# Notebook: a nanobody against a helix-turn-helix protein

The target was a helix-turn-helix domain-containing protein from Actinomycetota; such domains commonly bind DNA. The binder was a nanobody, which meets its target mainly through three loops, CDR1, CDR2 and CDR3. Residues were numbered sequentially along each chain shown.

Target sequence: MGSESKKLVDAKYVMATLGVSRATAYRIIRELNRELRRNGIRTIDGRVDRDYLLTTYFAPRNMSGKEDVDDGR

Starting design: QVQLVESGGGLVQAGGSLRLSCAASGSTSSINIMGWYRQAPGKERELVAAILIGDGETYYADSVKGRFTISRDNAKNTVYLQMNSLKPEDTAVYYCAALLRGEFSAYWGQGTQVTVSS

Here is the predicted structure of the unmutated complex.
């Protein structure tokens, strides 16, 4: 069994990775953590699992598990 | 706006090595992160490795740490995945991905097949 490399990242990391404002970075962290908590995963305010952040933004929008429309979101 | 072309896949025996390349073209100045995914038949896509363009920070899946290395050619908007000590479980289609600054979904290449025989 290989060890998993779990790393929590902060708003500064999100700003650099996605090219968004600090306010937007905190909103994204909150939204992703809400999704993780919905799935039973414990979270820490102001930080988010790095791998979840990365895989969310390298995937099609439908990877959130819900069919979405591009026209208004 | 961005095209990604993968190369370097193929058939190799276990313990062998391959080097994948991904060349980006188009609106490449906005690329903020590049990386590699893989997908084996019947499995979900797995993020294998990524590199942040600005500071060069790298990430690896646990299953490939110590065996795979992602790197970037600063002059050419090209990333490489050096794959050493290959195992049959590394068999998959490998996709290059790039995320542009301010966007929330990545561009993907068409993929390159890597097959590791025992």
């Amino acid at each position: 069994m290989g060890s998993e490399s779990k790393k929590l990242v902060d708003a500064k990391y999100v700003m650099a990775t996605l090219g968004v404002s600090r306010a937007t970075a905190y909103r994204i962290i909150r939204e992703l953590n809400r999704e993780l908590r919905r799935n039973g995963i414990r979270t820490i305010d102001g930080r988010v699992d790095r791998d979840y952040l990365l895989t969310t933004y390298f995937a099609p929008r439908n990877m959130s598990g819900k069919e979405d429309v591009d026209d208004g979101r | 706006q961005v095209q990604l072309v993968e190369s370097g896949g193929g058939l190799v025996q276990a313990g062998g090595s391959l080097r994948l390349s991904c060349a980006a073209s188009g609106s490449t100045s906005s690329i903020n992160i590049m990386g590699w995914y893989r997908q084996a038949p019947g499995k979900e896509r797995e993020l294998v490795a990524a590199i942040l363009i600005g500071d060069g920070e790298t990430y690896y899946a646990d299953s490939v740490k110590g065996r795979f290395t992602i790197s970037r050619d600063n002059a050419k908007n090209t990333v490489y995945l050096q794959m050493n000590s290959l195992k049959p479980e590394d068999t998959a289609v490998y996709y290059c991905a790039a995320l542009l600054r301010g966007e929330f979904s990545a561009y993907w290449g068409q993929g390159t097949q890597v097959t590791v025989s025992s």

All structures here were computed, and every change in binding was a prediction, not a measurement. The starting design had no placement on the target that could be trusted, so its contacts could not be read. Each trial altered the running best, which changed only when a variant was predicted to bind better.

## Trial 1: D55N

D55, in CDR2, was replaced by asparagine, which is similar in size but uncharged. What D55 touched was unknown.

Versus the running best, the D55N variant was probably the stronger binder, by a plain margin, and it was carried forward. N55 itself made no steady contact with the target, so the contacts did not explain the gain.

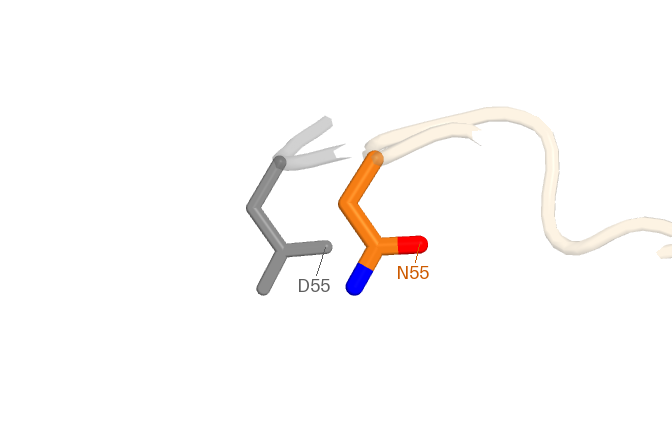
D55N in close-up, with the old side chain in gray and the new one in orange; no target residue is close enough to be drawn in blue. Here and below, any dashes link polar atoms that lie close in one sampled model; a bond that most other predictions lack is treated as absent in the text.

## Trial 2: F104K

The running best now had a readable pose. In it, F104 of CDR3 lay against target V20 and Y57. The replacement put a charged lysine there.

The F104K mutant was expected to bind the target about as well as the running best did, so the running best stayed. K104 only grazed Y57, while the binder's L52 gained a contact with target T17. That new contact may have offset the loss of the aromatic ring.

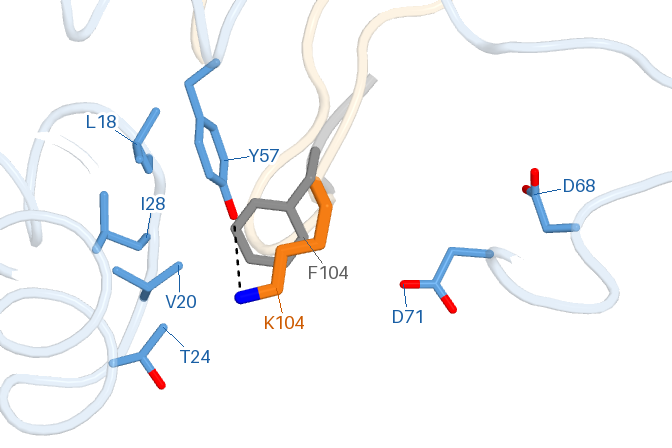
F104K in close-up, with target residues including V20 and Y57.

## Trial 3: L52I and G102M

L52, in CDR2, rested on target Y13. G102, in CDR3, shared a backbone-to-backbone hydrogen bond with target L18. Isoleucine and methionine replaced them.

Once L52I and G102M were introduced, the predicted interaction between this binder and the target weakened, and the pair was dropped. The variant had no trustworthy pose. Methionine's added bulk at 102 might have disturbed the backbone contact, but the two replacements could not be separated.

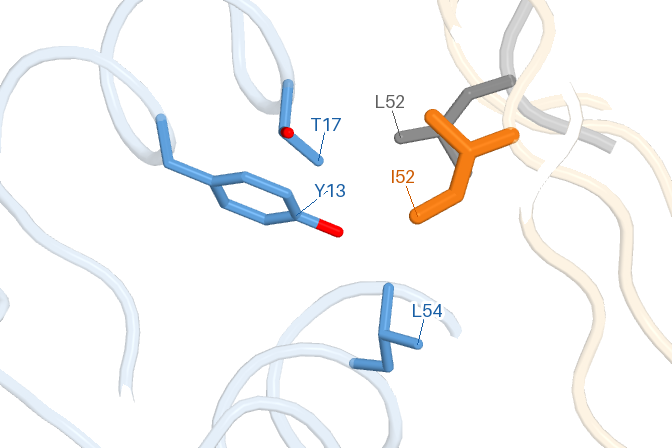
L52I in close-up, with target residues Y13, T17 and L54.

## Trial 4: M34E and G35P

M34 and G35, neighbors in CDR1, each made only slight contact with target F58. Glutamate and proline took their places.

Versus the running best, the M34E and G35P variant was probably a far weaker binder, and it was set aside. No reliable pose remained. A charge near the oily F58 or a bulkier residue at 35 could have been responsible.

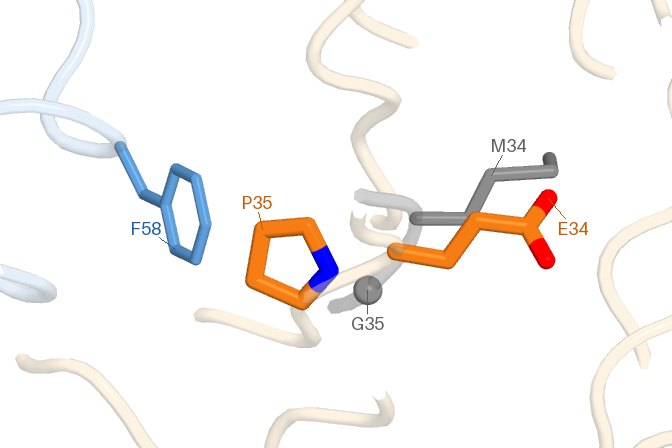
M34E and G35P in close-up, with target residue F58.

## Trial 5: A97L and F104N

A97, in CDR3, sat against target F58, and F104 still covered V20 and Y57. The replacements enlarged the first side chain and made the second small and polar.

The A97L and F104N mutant was expected to bind the target far less avidly than the running best, which was kept. Its pose could not be trusted. The larger side chain may have crowded F58, though asparagine's part in the loss was not isolated.

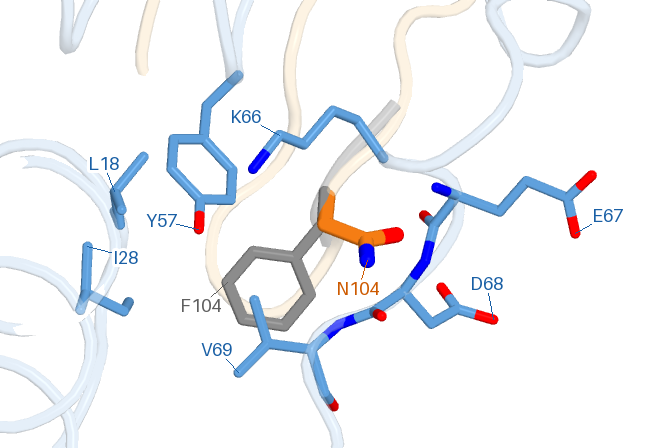
F104N in close-up, laid onto the earlier design's pose, with target residues including L18, Y57 and E67.

## Trial 6: A97M and G102N

A97 was enlarged again, this time to methionine, against the same F58. G102, with its backbone bond to target L18, became asparagine.

Once A97M and G102N were introduced, the predicted interaction between binder and target weakened greatly, and neither was carried forward. No dependable pose came back. Both new side chains were larger than the old, so crowding was a plausible cause at either position.

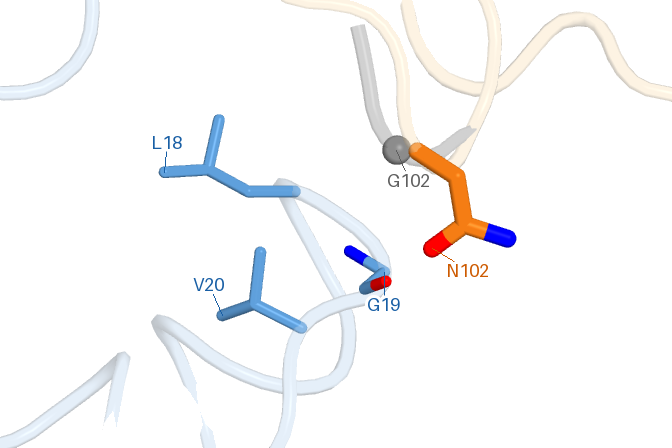
G102N in close-up, laid onto the earlier design's pose, with target residues L18, G19 and V20.

## Trial 7: Y59E and G102P

Y59, in CDR2, lay against target D51 and L54. It became glutamate, while G102, still bonded to L18 through its backbone, became proline.

Versus the running best, the Y59E and G102P variant was probably a far weaker binder, so it was dropped. The pose was unreliable. Glutamate gave up the aromatic ring and brought a negative charge near the negative D51, but proline may have contributed too.

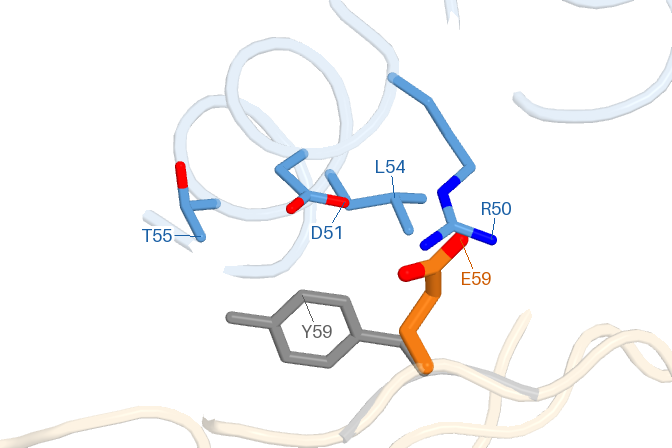
Y59E in close-up, laid onto the earlier design's pose, with target residues R50, D51, L54 and T55.

## Trial 8: G35V

G35 was changed alone, to valine. The glycine had made only slight contact with target F58.

The G35V mutant was expected to bind the target far less avidly than the running best, which stayed in place. No confident pose was found. With no other replacement involved, the likely problem was added bulk where glycine had no side chain.

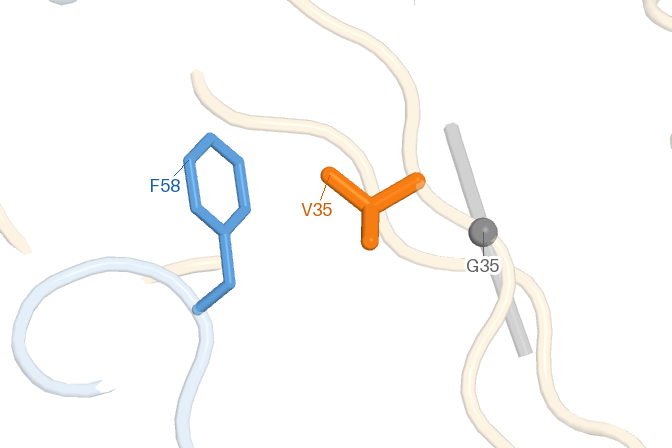
G35V in close-up, with target residue F58.

## Trial 9: Y59G

Y59 was also tested alone. Glycine removed the whole side chain that had covered target D51 and L54.

Once Y59G was introduced, the predicted interaction between this binder and the target weakened greatly, and tyrosine was retained. The pose was no longer reliable. Loss of the ring was the likely cause.

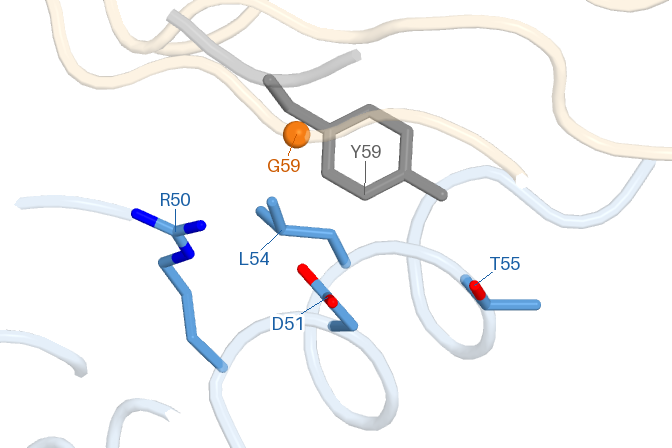
Y59G in close-up, with target residues R50, D51, L54 and T55.

## Trial 10: N55I and F104L

N55 had no steady target contact, and F104 packed on V20 and Y57. Isoleucine and leucine replaced them.

Versus the running best, the N55I and F104L variant was probably a far stronger binder, and it became the new running best. I55 now packed on target Y13 and A16, while L104 kept Y57 but lost V20. Elsewhere, the binder's A106 reached target A59, and Y59 let go of D51. An oily side chain at 55 probably suited its new neighbors, though the pair was tested only together.

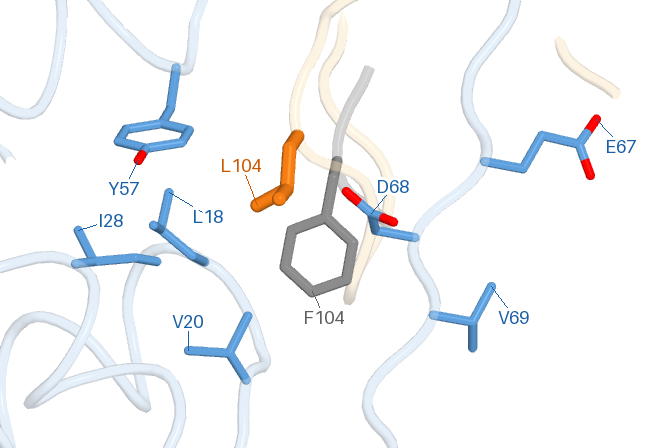
F104L in close-up, with target residues including V20, Y57 and E67.

## Trial 11: L52T and L104K

In the new running best, L52 packed on target L54, and L104 on Y57. Threonine and lysine replaced them.

The L52T and L104K mutant was expected to bind the target far less avidly than the running best, and it was not kept. It had no pose worth reading. Threonine, smaller and more polar than leucine, was probably a poorer match for L54, but lysine's share was unclear.

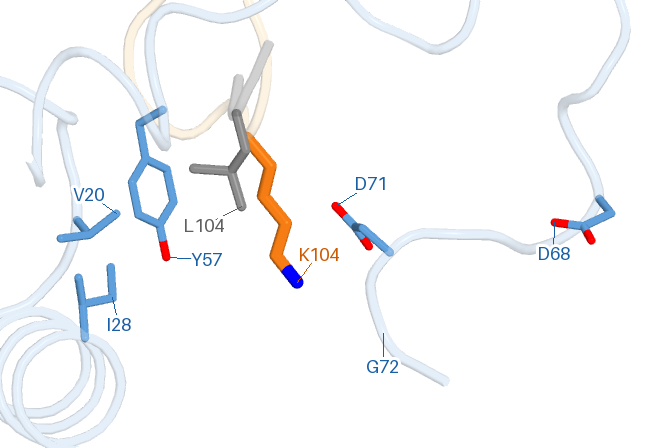
L104K in close-up, with target residues including V20, Y57 and D68.

## Trial 12: I33L and L104K

I33, in CDR1, packed on target T17 and F58. It became leucine, and L104, on Y57, again became lysine.

Once I33L and L104K were introduced, the predicted interaction between binder and target weakened greatly, so both were discarded. L33 kept F58 but lost T17, and K104 made only marginal contact with Y57 and E67. The binder's L52 lost L54, and I55 lost both Y13 and A16; new contacts from Y37 to A59 and from Y59 to D51 did not make up for this. Leucine's different shape may have disturbed the packing, but lysine was a second suspect.

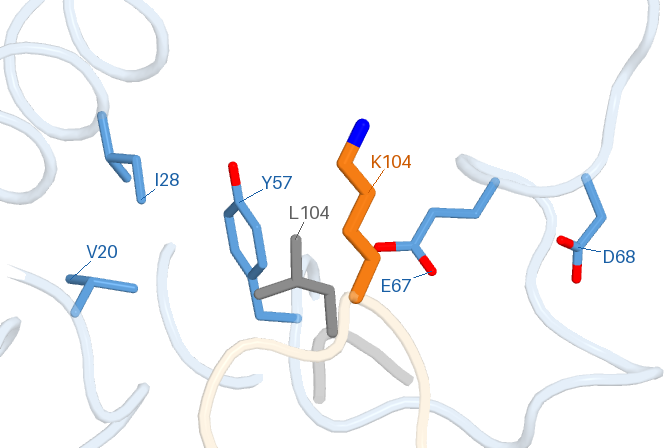
L104K in close-up, with target residues including V20, Y57 and E67.

## Trial 13: L104K and S105G

L104 once more became lysine, here alongside S105G. In the running best, L104 packed on target Y57 and S105 on R61.

Versus the running best, the L104K and S105G variant was probably the stronger binder, by a plain margin, and it was carried forward. K104 still packed on Y57, G105 formed a backbone-to-backbone hydrogen bond with Y57, and the binder's L99 joined them there. The contacts from S105 to R61 and from A106 to A59 were lost. Glycine's small size may have helped the backbones meet, though neither replacement was isolated.

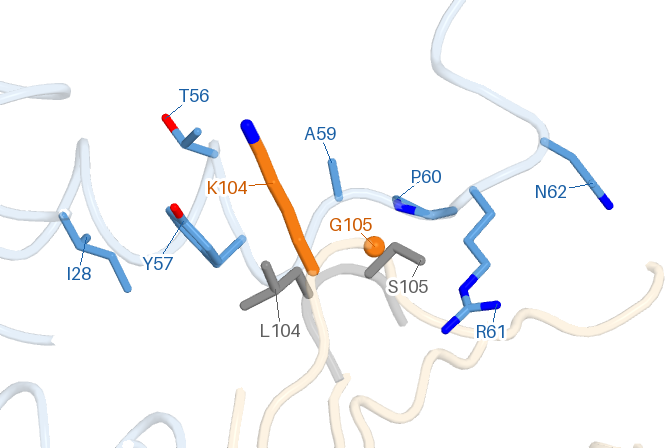
L104K and S105G in close-up, with target residues including Y57, A59 and R61.

## Trial 14: I33L

I33L returned alone. I33 was still packed on target T17 and F58.

The I33L mutant was expected to bind the target far less avidly than the running best, so isoleucine stayed. L33 held F58 but not T17. L52 again lost L54, and I55 again lost Y13 and A16. Since leucine is about as oily as isoleucine, shape was the likelier fault.

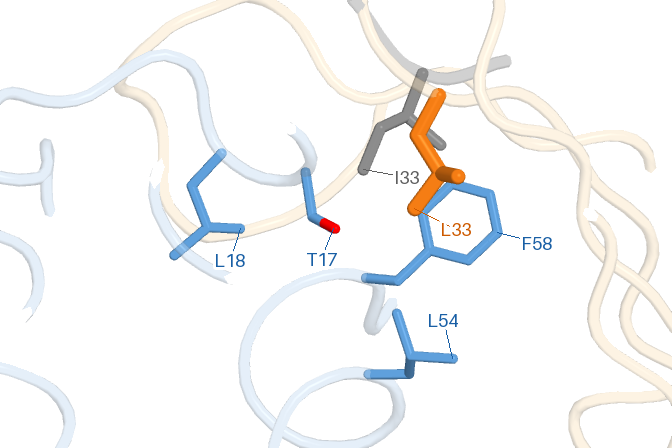
I33L in close-up, with target residues T17, L18, L54 and F58.

## Trial 15: I33V and G105F

I33, on target T17 and F58, became valine. G105, with its backbone bond to Y57, became phenylalanine.

Once I33V and G105F were introduced, the predicted interaction between this binder and the target weakened greatly, and the running best was unchanged. V33 touched only F58, and F105 packed on R61 without the backbone bond. Valine may have been too short to keep T17, and phenylalanine too bulky for the bond.

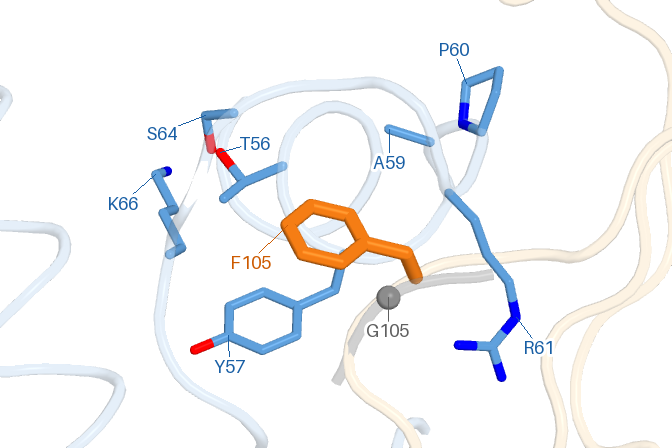
G105F in close-up, with target residues including Y57, A59 and R61.

## Trial 16: I33Y and E57R

I33 became tyrosine. E57, in CDR2, became arginine; the glutamate had formed salt bridges with target K7 and R50, and had hydrogen-bonded to and packed on Y13.

Versus the running best, the I33Y and E57R variant was probably a far weaker binder, and it was rejected. Its pose was not trustworthy. Arginine would have set positive charge against positive charge, a likely penalty, but tyrosine at 33 may also have hurt.

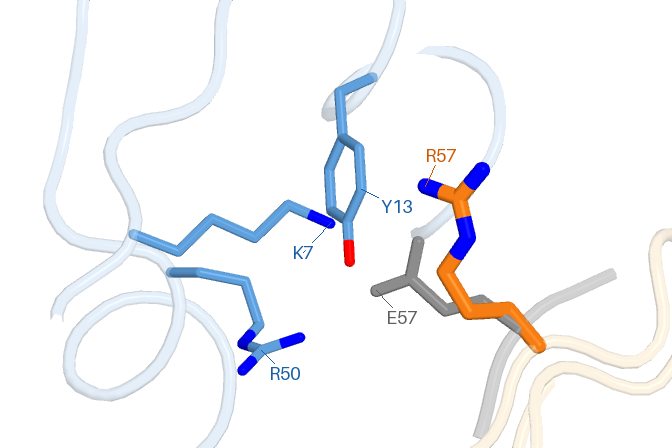
E57R in close-up, laid onto the earlier design's pose, with target residues K7, Y13 and R50.

## Trial 17: L52Y and I55L

L52, on target L54, became tyrosine. I55, on Y13 and A16, became leucine.

The L52Y and I55L mutant was expected to bind the target far less avidly than the running best, so neither was adopted. Y52 hydrogen-bonded to Y13 and packed on Y13 and T17, but lost L54; L55 kept only A16. The new contacts at 52 looked favorable, so contacts alone did not fully explain the size of the drop.

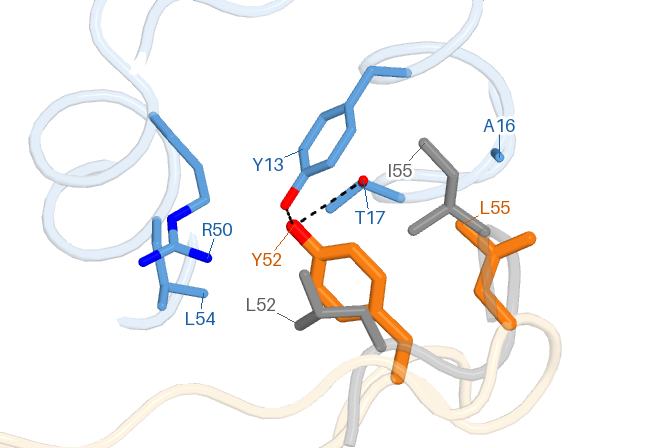
L52Y and I55L in close-up, with target residues including Y13, A16 and L54.

## Trial 18: E57G and Y59E

E57, still bound to target K7, R50 and Y13, became glycine. Y59, now packed on R50 and L54, became glutamate.

Once E57G and Y59E were introduced, the predicted interaction between binder and target weakened greatly, and the pair was dropped. No reliable pose remained. The variant lost both the charge facing K7 and R50 and the ring at 59, a probable double cost.

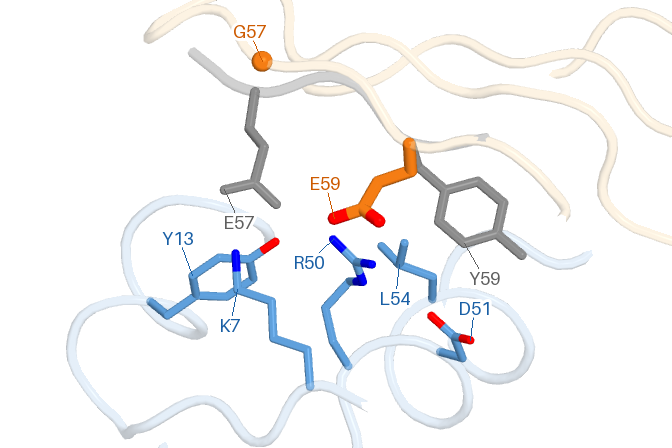
E57G and Y59E in close-up, laid onto the earlier design's pose, with target residues including K7, R50 and L54.

## The best design and what the target wants

The overall best was the design from trial 13. It differed from the start by D55I, F104K and S105G, and was predicted to bind far more strongly, with a confident pose.

Final design: QVQLVESGGGLVQAGGSLRLSCAASGSTSSINIMGWYRQAPGKERELVAAILIGIGETYYADSVKGRFTISRDNAKNTVYLQMNSLKPEDTAVYYCAALLRGEKGAYWGQGTQVTVSS

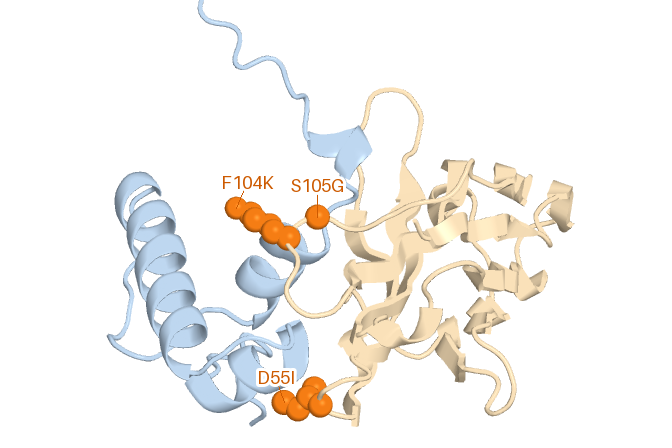
The whole final complex, with the target in pale blue, the binder in pale orange and the side chains that differ from the start as orange spheres.

The predictions favored a binder that covers the target's oily patches and answers its positive charges. At 33, isoleucine suited T17 and F58; leucine failed alone, and valine and tyrosine failed in pairs. Position 55 favored isoleucine against Y13 and A16, and leucine at 52 went with the best results, though both rest on paired trials.

An acidic residue at 57 appeared to suit K7 and R50, and an aromatic one at 59 to suit L54. Only the loss of tyrosine at 59 was tested alone.

In CDR3, small residues were favored at 97, 102 and 105, the last two for backbone bonds to L18 and Y57. Position 104 was more forgiving: phenylalanine, leucine and lysine all appeared in running bests or near equals.

The predictions advise against bulk at 35, which valine showed alone. They also caution against enlarging 97 or 102, and against removing or reversing the charge at 57, though those warnings come only from paired replacements.